Target, region 2 of a sigma-70 factor from Actinomycetes: MADNEYTEYVTAALPWLRRTAYLLCGDVHSTDDVVQVAITRLYTNWRRAKAADNIDAYVRTILVRTFLNERRRP

Starting binder: SLKEEIKAKQKRVRELEKELKDNYGDSPLAEEVADLTFLLEDGADSDDEEELSVLIEAANRLLAKVIEAFKKNKKNQ

Modelled complex:
């Protein structure tokens, strides 16, 4: 049940998630890596995401944090 | 300050979003500007200076891309 809701959301959101990640990353490979990590983190936090007043804004926050973590890597 | 700079970028991006839609309609560049508008709205009040810096960087890249597109169209008139 939760997996179906999550999958439906991500499937619909993938186009704008990729565009948004590309704005941050500037290249396709980094974009795909950031999106993959972000959707994994969304799955882990799905209950909290569903409860958010604006789920898209919650997910954009995850995306930005994911990008920042990737930049910090030694 | 970074908060003042992000607010200025928000204003500029909103203006360009309207101008792009007026001049080009719905286009890939207009979609990119709209996506940036959402990012800036979400992050504008952040206390995380690194977050503000990366949003400003993304804004600067996209604004430069838009400005070059307008130069190209002016030259073709």
């Amino acid at each position: 049940m939760a997996d179906n809701e999550y999958t439906e959301y991500v499937t619909a959101a993938l186009p704008w998630l990729r565009r948004t990640a590309y704005l941050l990353c500037g290249d396709v490979h980094s974009t795909d890596d950031v999106v993959q990590v972000a959707i994994t983190r969304l799955y882990t936090n799905w209950r909290r995401a569903k409860a958010a007043d604006n789920i898209d804004a919650y997910v954009r926050t995850i995306l930005v944090r994911t990008f920042l973590n990737e930049r910090r890597r030694p | 300050s970074l908060k003042e700079e992000i607010k200025a970028k928000q204003k500029r991006v909103r203006e360009l979003e309207k101008e792009l839609k007026d001049n080009y309609g719905d286009s890939p560049l207009a979609e990119e500007v709209a996506d940036l508008t959402f990012l800036l709205e979400d992050g504008a009040d952040s206390d995380d200076e690194e977050e503000l810096s990366v949003l400003i960087e993304a804004a600067n890249r996209l604004l430069a891309k838009v400005i070059e597109a307008f130069k190209k169209n002016k030259k073709n008139q």

The site was mostly helical. Target T20, L23, L24, V64, F67 and L68 formed a largely nonpolar surface, bordered by arginines including R19, R60, R65 and R71. The binder faced it with helices 2 and 3. All structures and binding effects described here were predicted, and none was measured. Substitutions always refer to the binder, and the parent sequence is the best design at that point.

## Mutant 1

E to Y at position 32, L to M at 39 and E to K at 50 were predicted to weaken binding greatly, leaving no reliable pose. In the parent sequence, binder L39 lay against target T20, L23 and L24, and E50 formed a salt bridge with target R72. Lysine there could have been repelled, while methionine may have fitted the nonpolar patch less well.

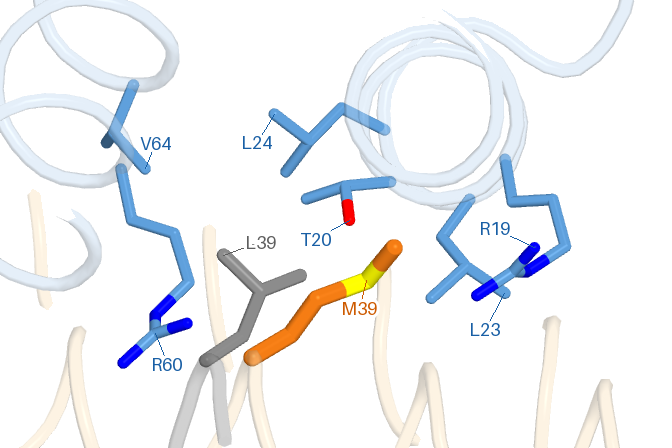
L to M at position 39, overlaid on the parent's pose near target T20, L23 and L24, with the old side chain gray, the new one orange and target residues blue. Throughout, dashed lines are the polar contacts of just the one model drawn; the text follows the consensus of the predictions, so the two can differ.

## Mutant 2

Combining I to V at position 6, L to M at 36 and F to N at 38 was computed to be favorable. Binder L36 had only grazed target L23, whereas M36 packed against it, perhaps through its longer reach. N38 rested on target R60 as phenylalanine had, and position 6 made no lasting contact. The credit could not be divided, and all three substitutions entered the parent sequence.

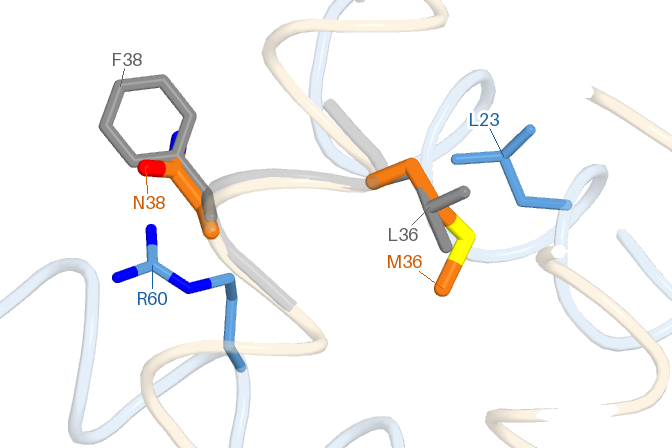
F to N at position 38 and L to M at 36, with target L23 and R60.

## Mutant 3

With E to D at position 31, N to F at 38 and L to V at 39, the mutant underperformed badly in silico. The shorter D31 lost target R19, and F38 scarcely reached target R60. V39 kept target T20 but lost L23 and L24, suggesting that valine was too short for this patch.

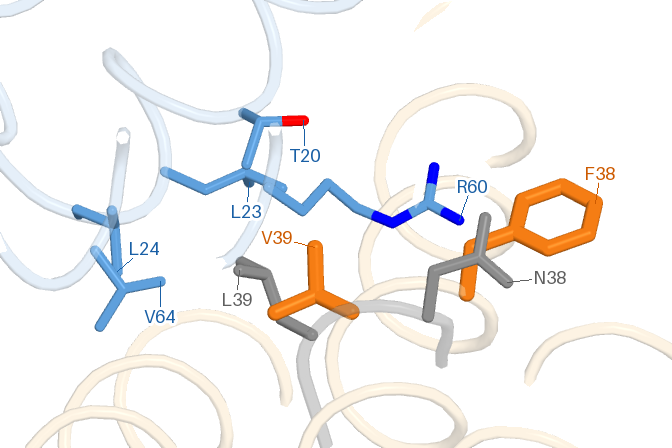
L to V at position 39 and N to F at 38, with target T20, L23, L24 and R60.

## Mutant 4

The predicted effect of N to F at position 38, V to E at 54 and A to G at 59 was negative. Contact with target R60 persisted. E54 retained valine's contacts and paired with target R71, but binder E57 lost its own bridge to that arginine. The salt bridge was thus merely exchanged, while a charge now sat beside target F67 and L68. Glycine may also have loosened helix 3.

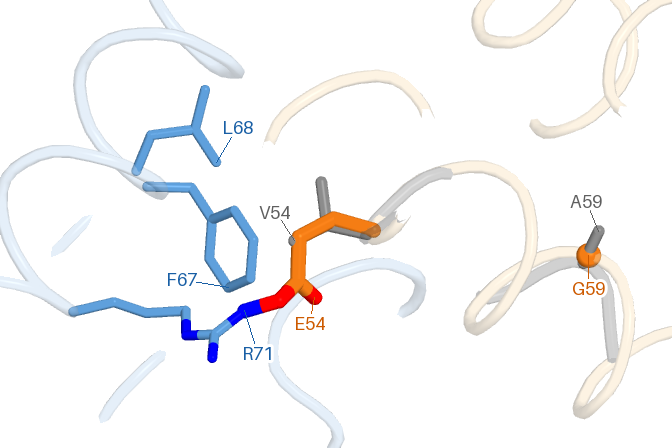
V to E at position 54 and A to G at 59, with target F67, L68 and R71.

## Mutant 5

D to E at position 35, L to F at 39, V to A at 54 and E to L at 57 were computed to be strongly unfavorable. E35 still bridged to target R19, and F39 extended to target R60. However, A54 lost target R71, and L57 could touch that arginine but not pair with it. Salt bridges shifted elsewhere, and binder R61 lost its hydrogen bond to target L24. The bulky ring may have displaced the binder.

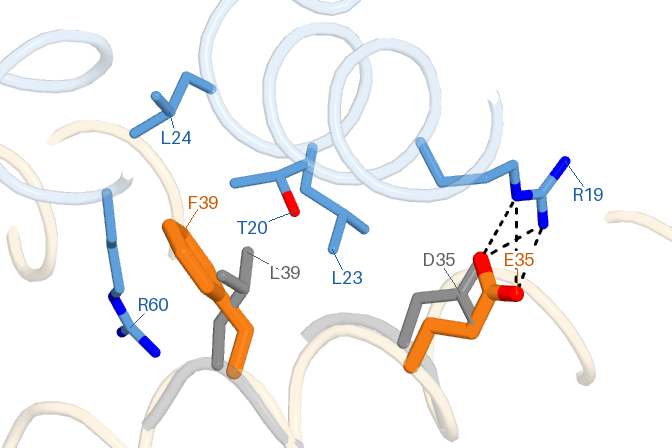
L to F at position 39 and D to E at 35, with the parent overlaid on the new pose near target R19, L23, L24 and R60.

## Mutant 6

This mutant carried E to M at position 32, D to E at 42, E to K at 51 and V to S at 54, and it underperformed in silico. M32, E42 and K51 added packing on target L23, A57 and L68, respectively. S54 hydrogen-bonded to target R71 but gave up L68. Lost nonpolar cover at 54, or a lysine near the target's arginines, may have outweighed the gains.

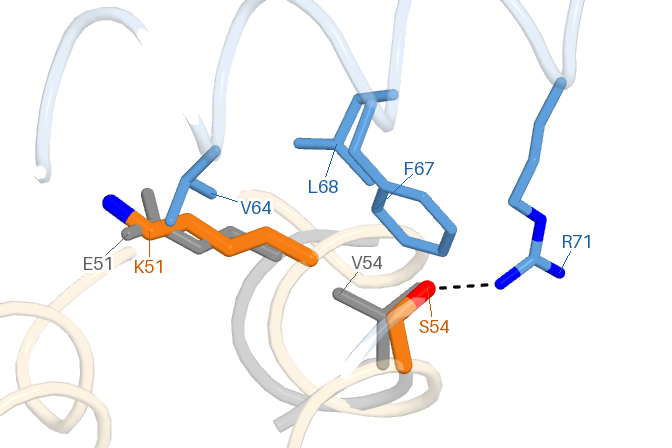
V to S at position 54 and E to K at 51, with target V64, F67, L68 and R71.

## Mutant 7

E to Q at position 50, E to I at 51 and V to D at 54 had a large negative predicted effect, and no dependable pose emerged. Glutamine could not preserve the salt bridge to target R72, and isoleucine replaced an acid beside target V64. Aspartate probably suited target F67 and L68 poorly, since covering a charge with nonpolar groups is costly.

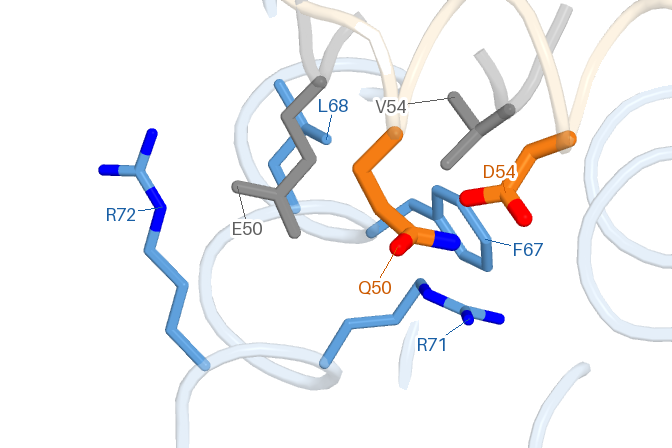
V to D at position 54 and E to Q at 50, with target F67, L68, R71 and R72.

## Mutant 8

Binding was predicted to weaken sharply with E to M at position 31, M to R at 36, D to T at 42 and E to R at 51. The pose was uncertain. The old residues had met target R19, L23, R60 and V64, respectively. Removing three acids and adding two arginines plausibly spoiled the charge match with this basic site.

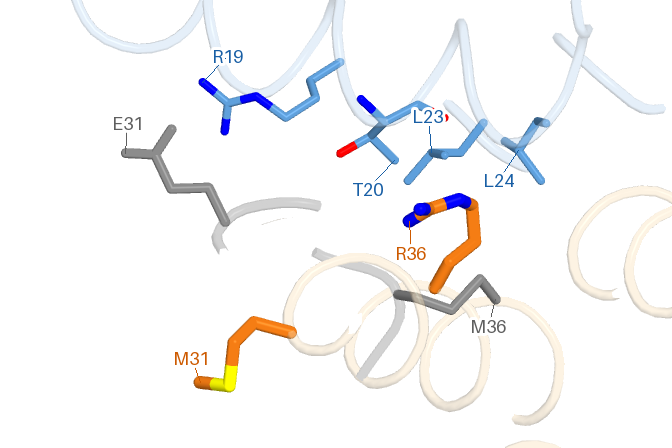
M to R at position 36 and E to M at 31, with target R19, T20, L23 and L24.

## Mutant 9

V to A at position 13, R to K at 14, P to K at 28 and N to K at 38 left predicted binding essentially unchanged, and the parent sequence was kept. The first three positions had no lasting target contact. K38 lay against target R60 despite their like charges, suggesting some freedom at this position.

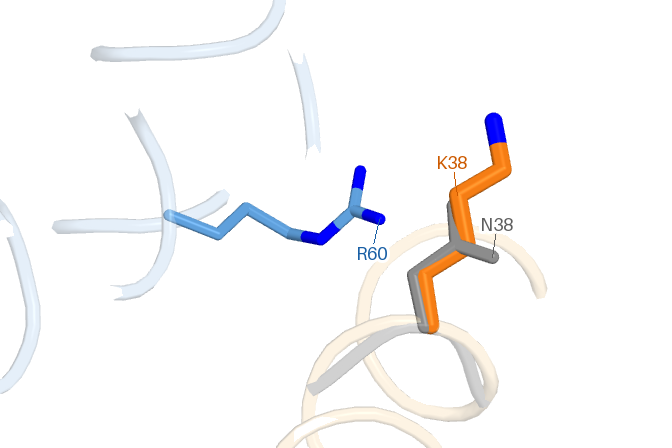
N to K at position 38, with target R60.

## Mutant 10

L to R at position 39, R to I at 61 and L to R at 62 were computed to be highly unfavorable, with no trustworthy pose. Both binder leucines had packed on target L23, so charges replaced nonpolar partners. Isoleucine also could not supply the hydrogen bonds that binder R61 had made to the backbone of target L23 and L24.

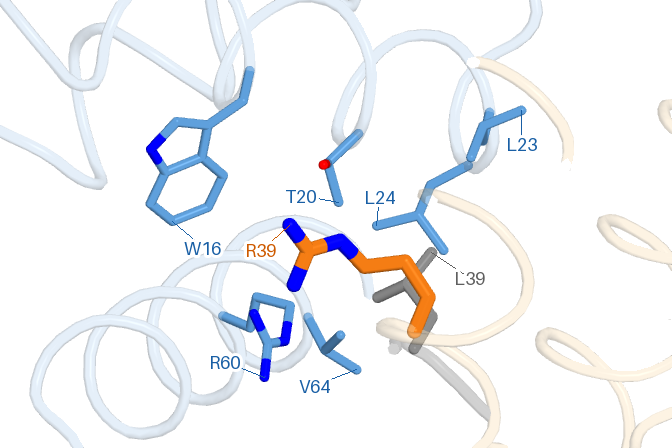
L to R at position 39, overlaid on the parent's pose near target T20, L23, L24 and R60.

## Mutant 11

Together, N to E at position 38, E to D at 50, E to L at 51 and E to W at 57 underperformed by a wide margin in silico. E38 gained a bridge to target R60, and L51 reached target L68, which D50 lost while keeping its bridge to R72. W57 abandoned target R71 for L24 and F67. Binder L39 also lost target L23, hinting that the added bulk disturbed the central packing.

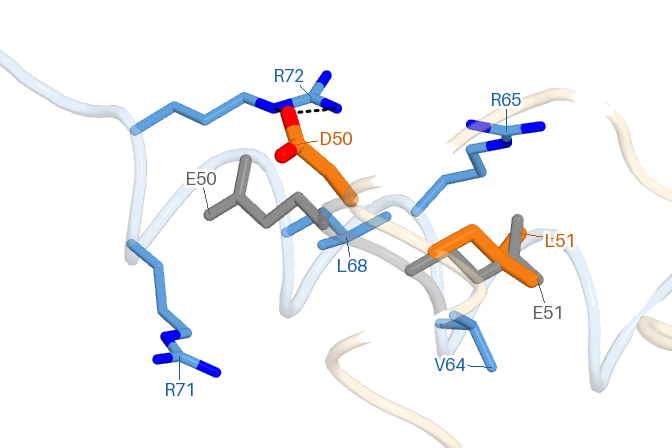
E to L at position 51 and E to D at 50, with target V64, L68 and R72.

## Mutant 12

The predicted effect of D to E at position 42, E to D at 57 and A to L at 58 was strongly negative. Both acids kept their charge yet lost their salt bridges, to target R60 and R71. L58 packed on target L24, but binder L39 lost that contact and binder R61 lost its bond to target L23. Since E42 had reached target R60 in mutant 6, crowding by L58 was a plausible contributor.

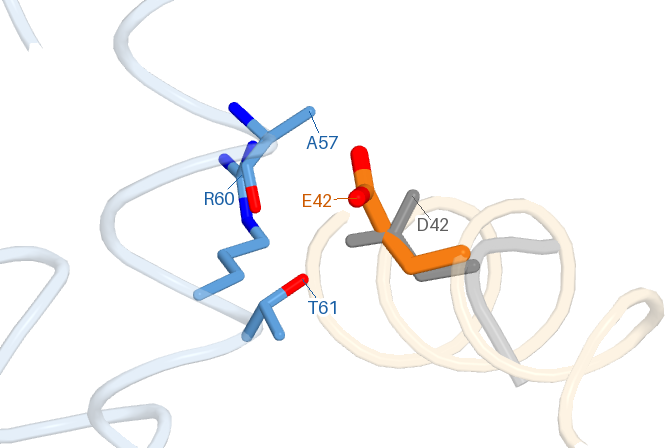
D to E at position 42, with target A57, R60 and T61.

## Mutant 13

With L to K at position 52, L to I at 55, K to N at 72 and K to P at 75, the mutant outperformed the parent sequence in silico. None of these positions held a target contact before or after. Binder E51 gained a salt bridge to target R65, while V54 lost touch with target R71. The effect was presumably indirect, and the contacts did not identify its source. All four substitutions were carried forward.

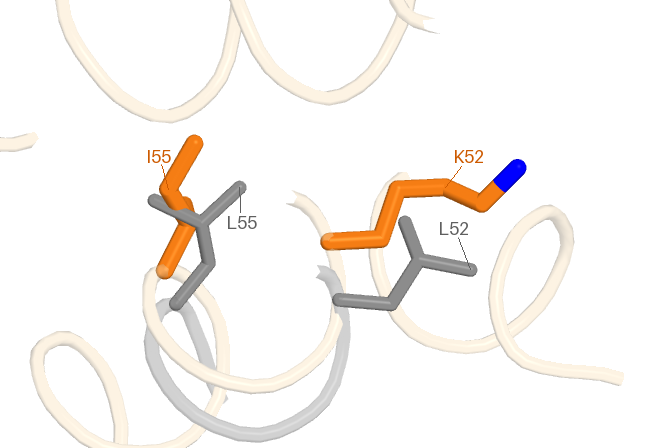
L to I at position 55 and L to K at 52, with no target residue near enough to draw.

## Mutant 14

E to R at position 31, L to E at 39 and E to A at 51 were predicted to weaken binding severely, and the binder had no convincing pose. The acids that had paired with target R19 and R65 were gone. Glutamate at 39 would also have faced target L23 and L24, which could not compensate its charge.

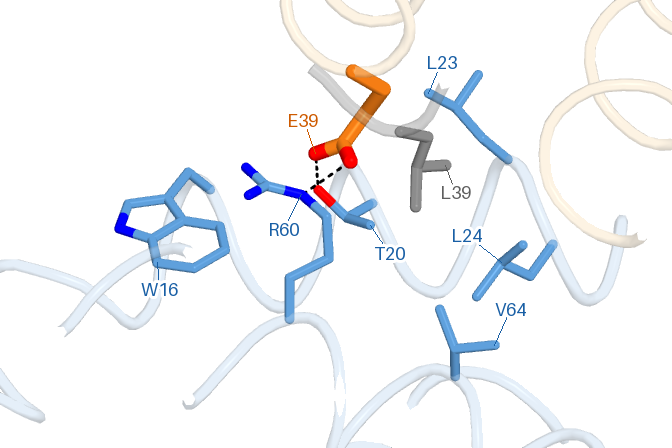
L to E at position 39, with target T20, L23, L24 and R60.

## Mutant 15

E to A at position 32, R to A at 61 and L to H at 62 were computed to be very unfavorable. Position 32 remained marginal, and H62 still touched target L23, though with a more polar side chain. A61 lost the hydrogen bond to the backbone of target L23. That loss and the poorer nonpolar match were both possible causes.

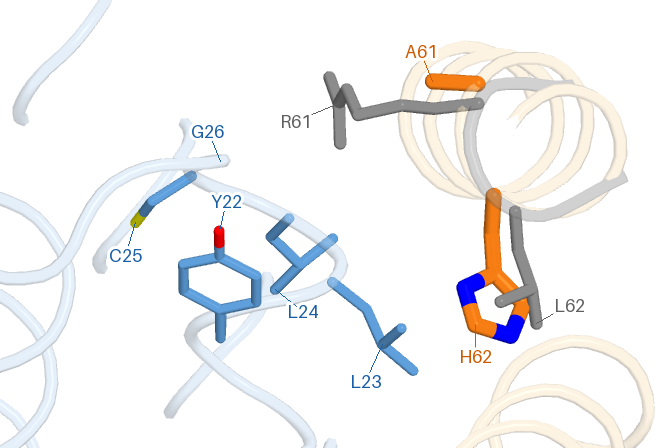
R to A at position 61 and L to H at 62, with target L23, L24, C25 and G26.

## Mutant 16

A large drop in predicted binding followed N to R at position 38, L to D at 39, E to L at 50 and V to Q at 54. No pose could be assigned with confidence. The old residues at 38 and 50 had touched target R60 and L68. Polar groups at 39 and 54 probably matched the target's leucines and F67 poorly.

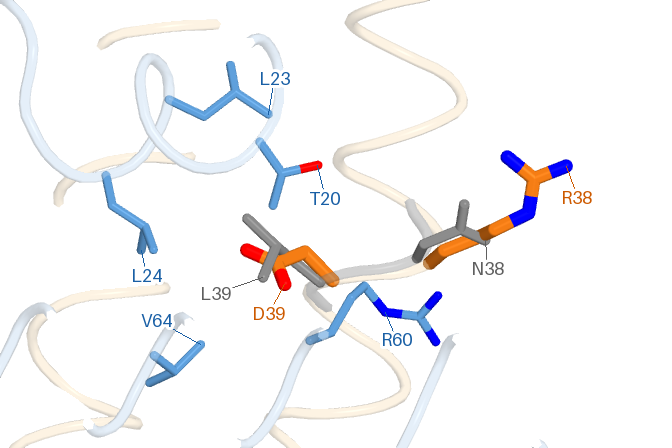
L to D at position 39 and N to R at 38, overlaid on the parent's pose near target L23, L24 and R60.

## Mutant 17

D to A at position 35, T to Q at 37 and E to H at 51 were computed to be roughly neutral, so the parent sequence stayed. A35 and H51 kept their packing on target R19 and V64 but lost the salt bridges to R19 and R65. Position 37 made no lasting contact. Those bridges therefore appeared dispensable in this setting.

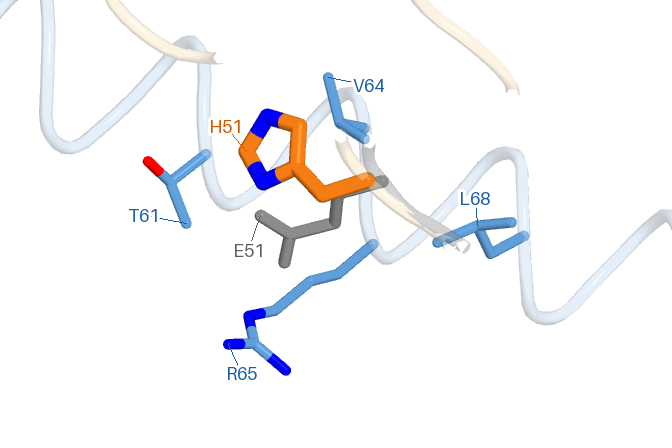
E to H at position 51, with target V64, R65 and L68.

## Mutant 18

The mutant with L to T at position 39, D to A at 42 and V to F at 54 underperformed heavily in silico and lacked a reliable pose. Threonine offered less nonpolar surface to target L23 and L24, and alanine could not pair with target R60. Phenylalanine may have been too large for valine's place against target F67 and L68.

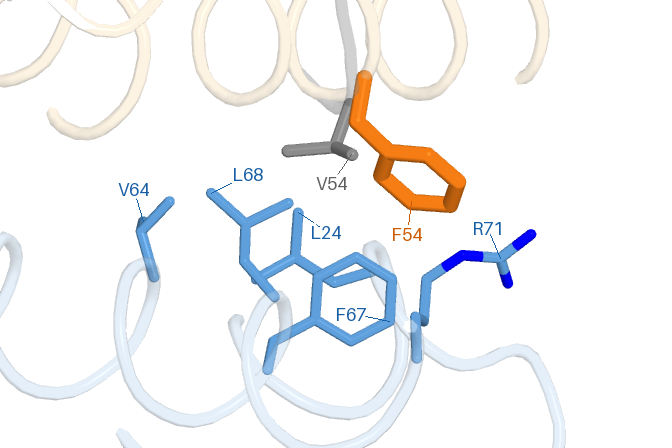
V to F at position 54, with target L24, V64, F67, L68 and R71.

## The resulting design

Mutant 13 was the best overall: SLKEEVKAKQKRVRELEKELKDNYGDSPLAEEVADMTNLLEDGADSDDEEEKSVIIEAANRLLAKVIEAFKNNKPNQ

It combined the substitutions of mutants 2 and 13, had a confidently modelled interface and far outperformed the starting binder in silico.

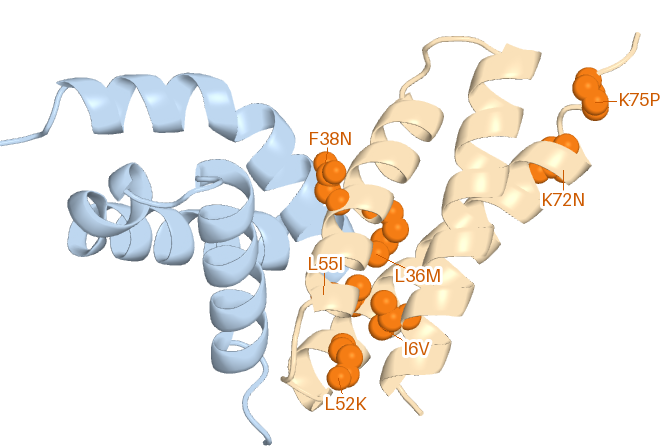
The whole final complex, with the target pale blue, the binder pale orange and side chains that differ from the start as orange spheres.

## What the predictions favored

The predictions favored a closely fitted nonpolar center. Binder L39 covered target T20, L23 and L24, supported by M36, L62 and the small A58, while V54 met target F67 and L68. Every mutant altering 39 or 54 underperformed in silico, although each carried other substitutions too.

Around that center, they favored arginine at binder position 61 for bonding to the target backbone, and acids at 31, 42 and 57 facing target R19, R60 and R71. Glutamate at 50, against target L68, was also best retained. Positions 35, 38 and 51 were more permissive, accepting alanine, lysine and histidine, respectively.

The changes to avoid were charged or polar residues in the center, larger or smaller replacements at 39 and 54, added bulk at 57 or 58, and several basic residues facing the target's arginines. An extra contact did not in itself mean stronger predicted binding, especially when it displaced an existing one.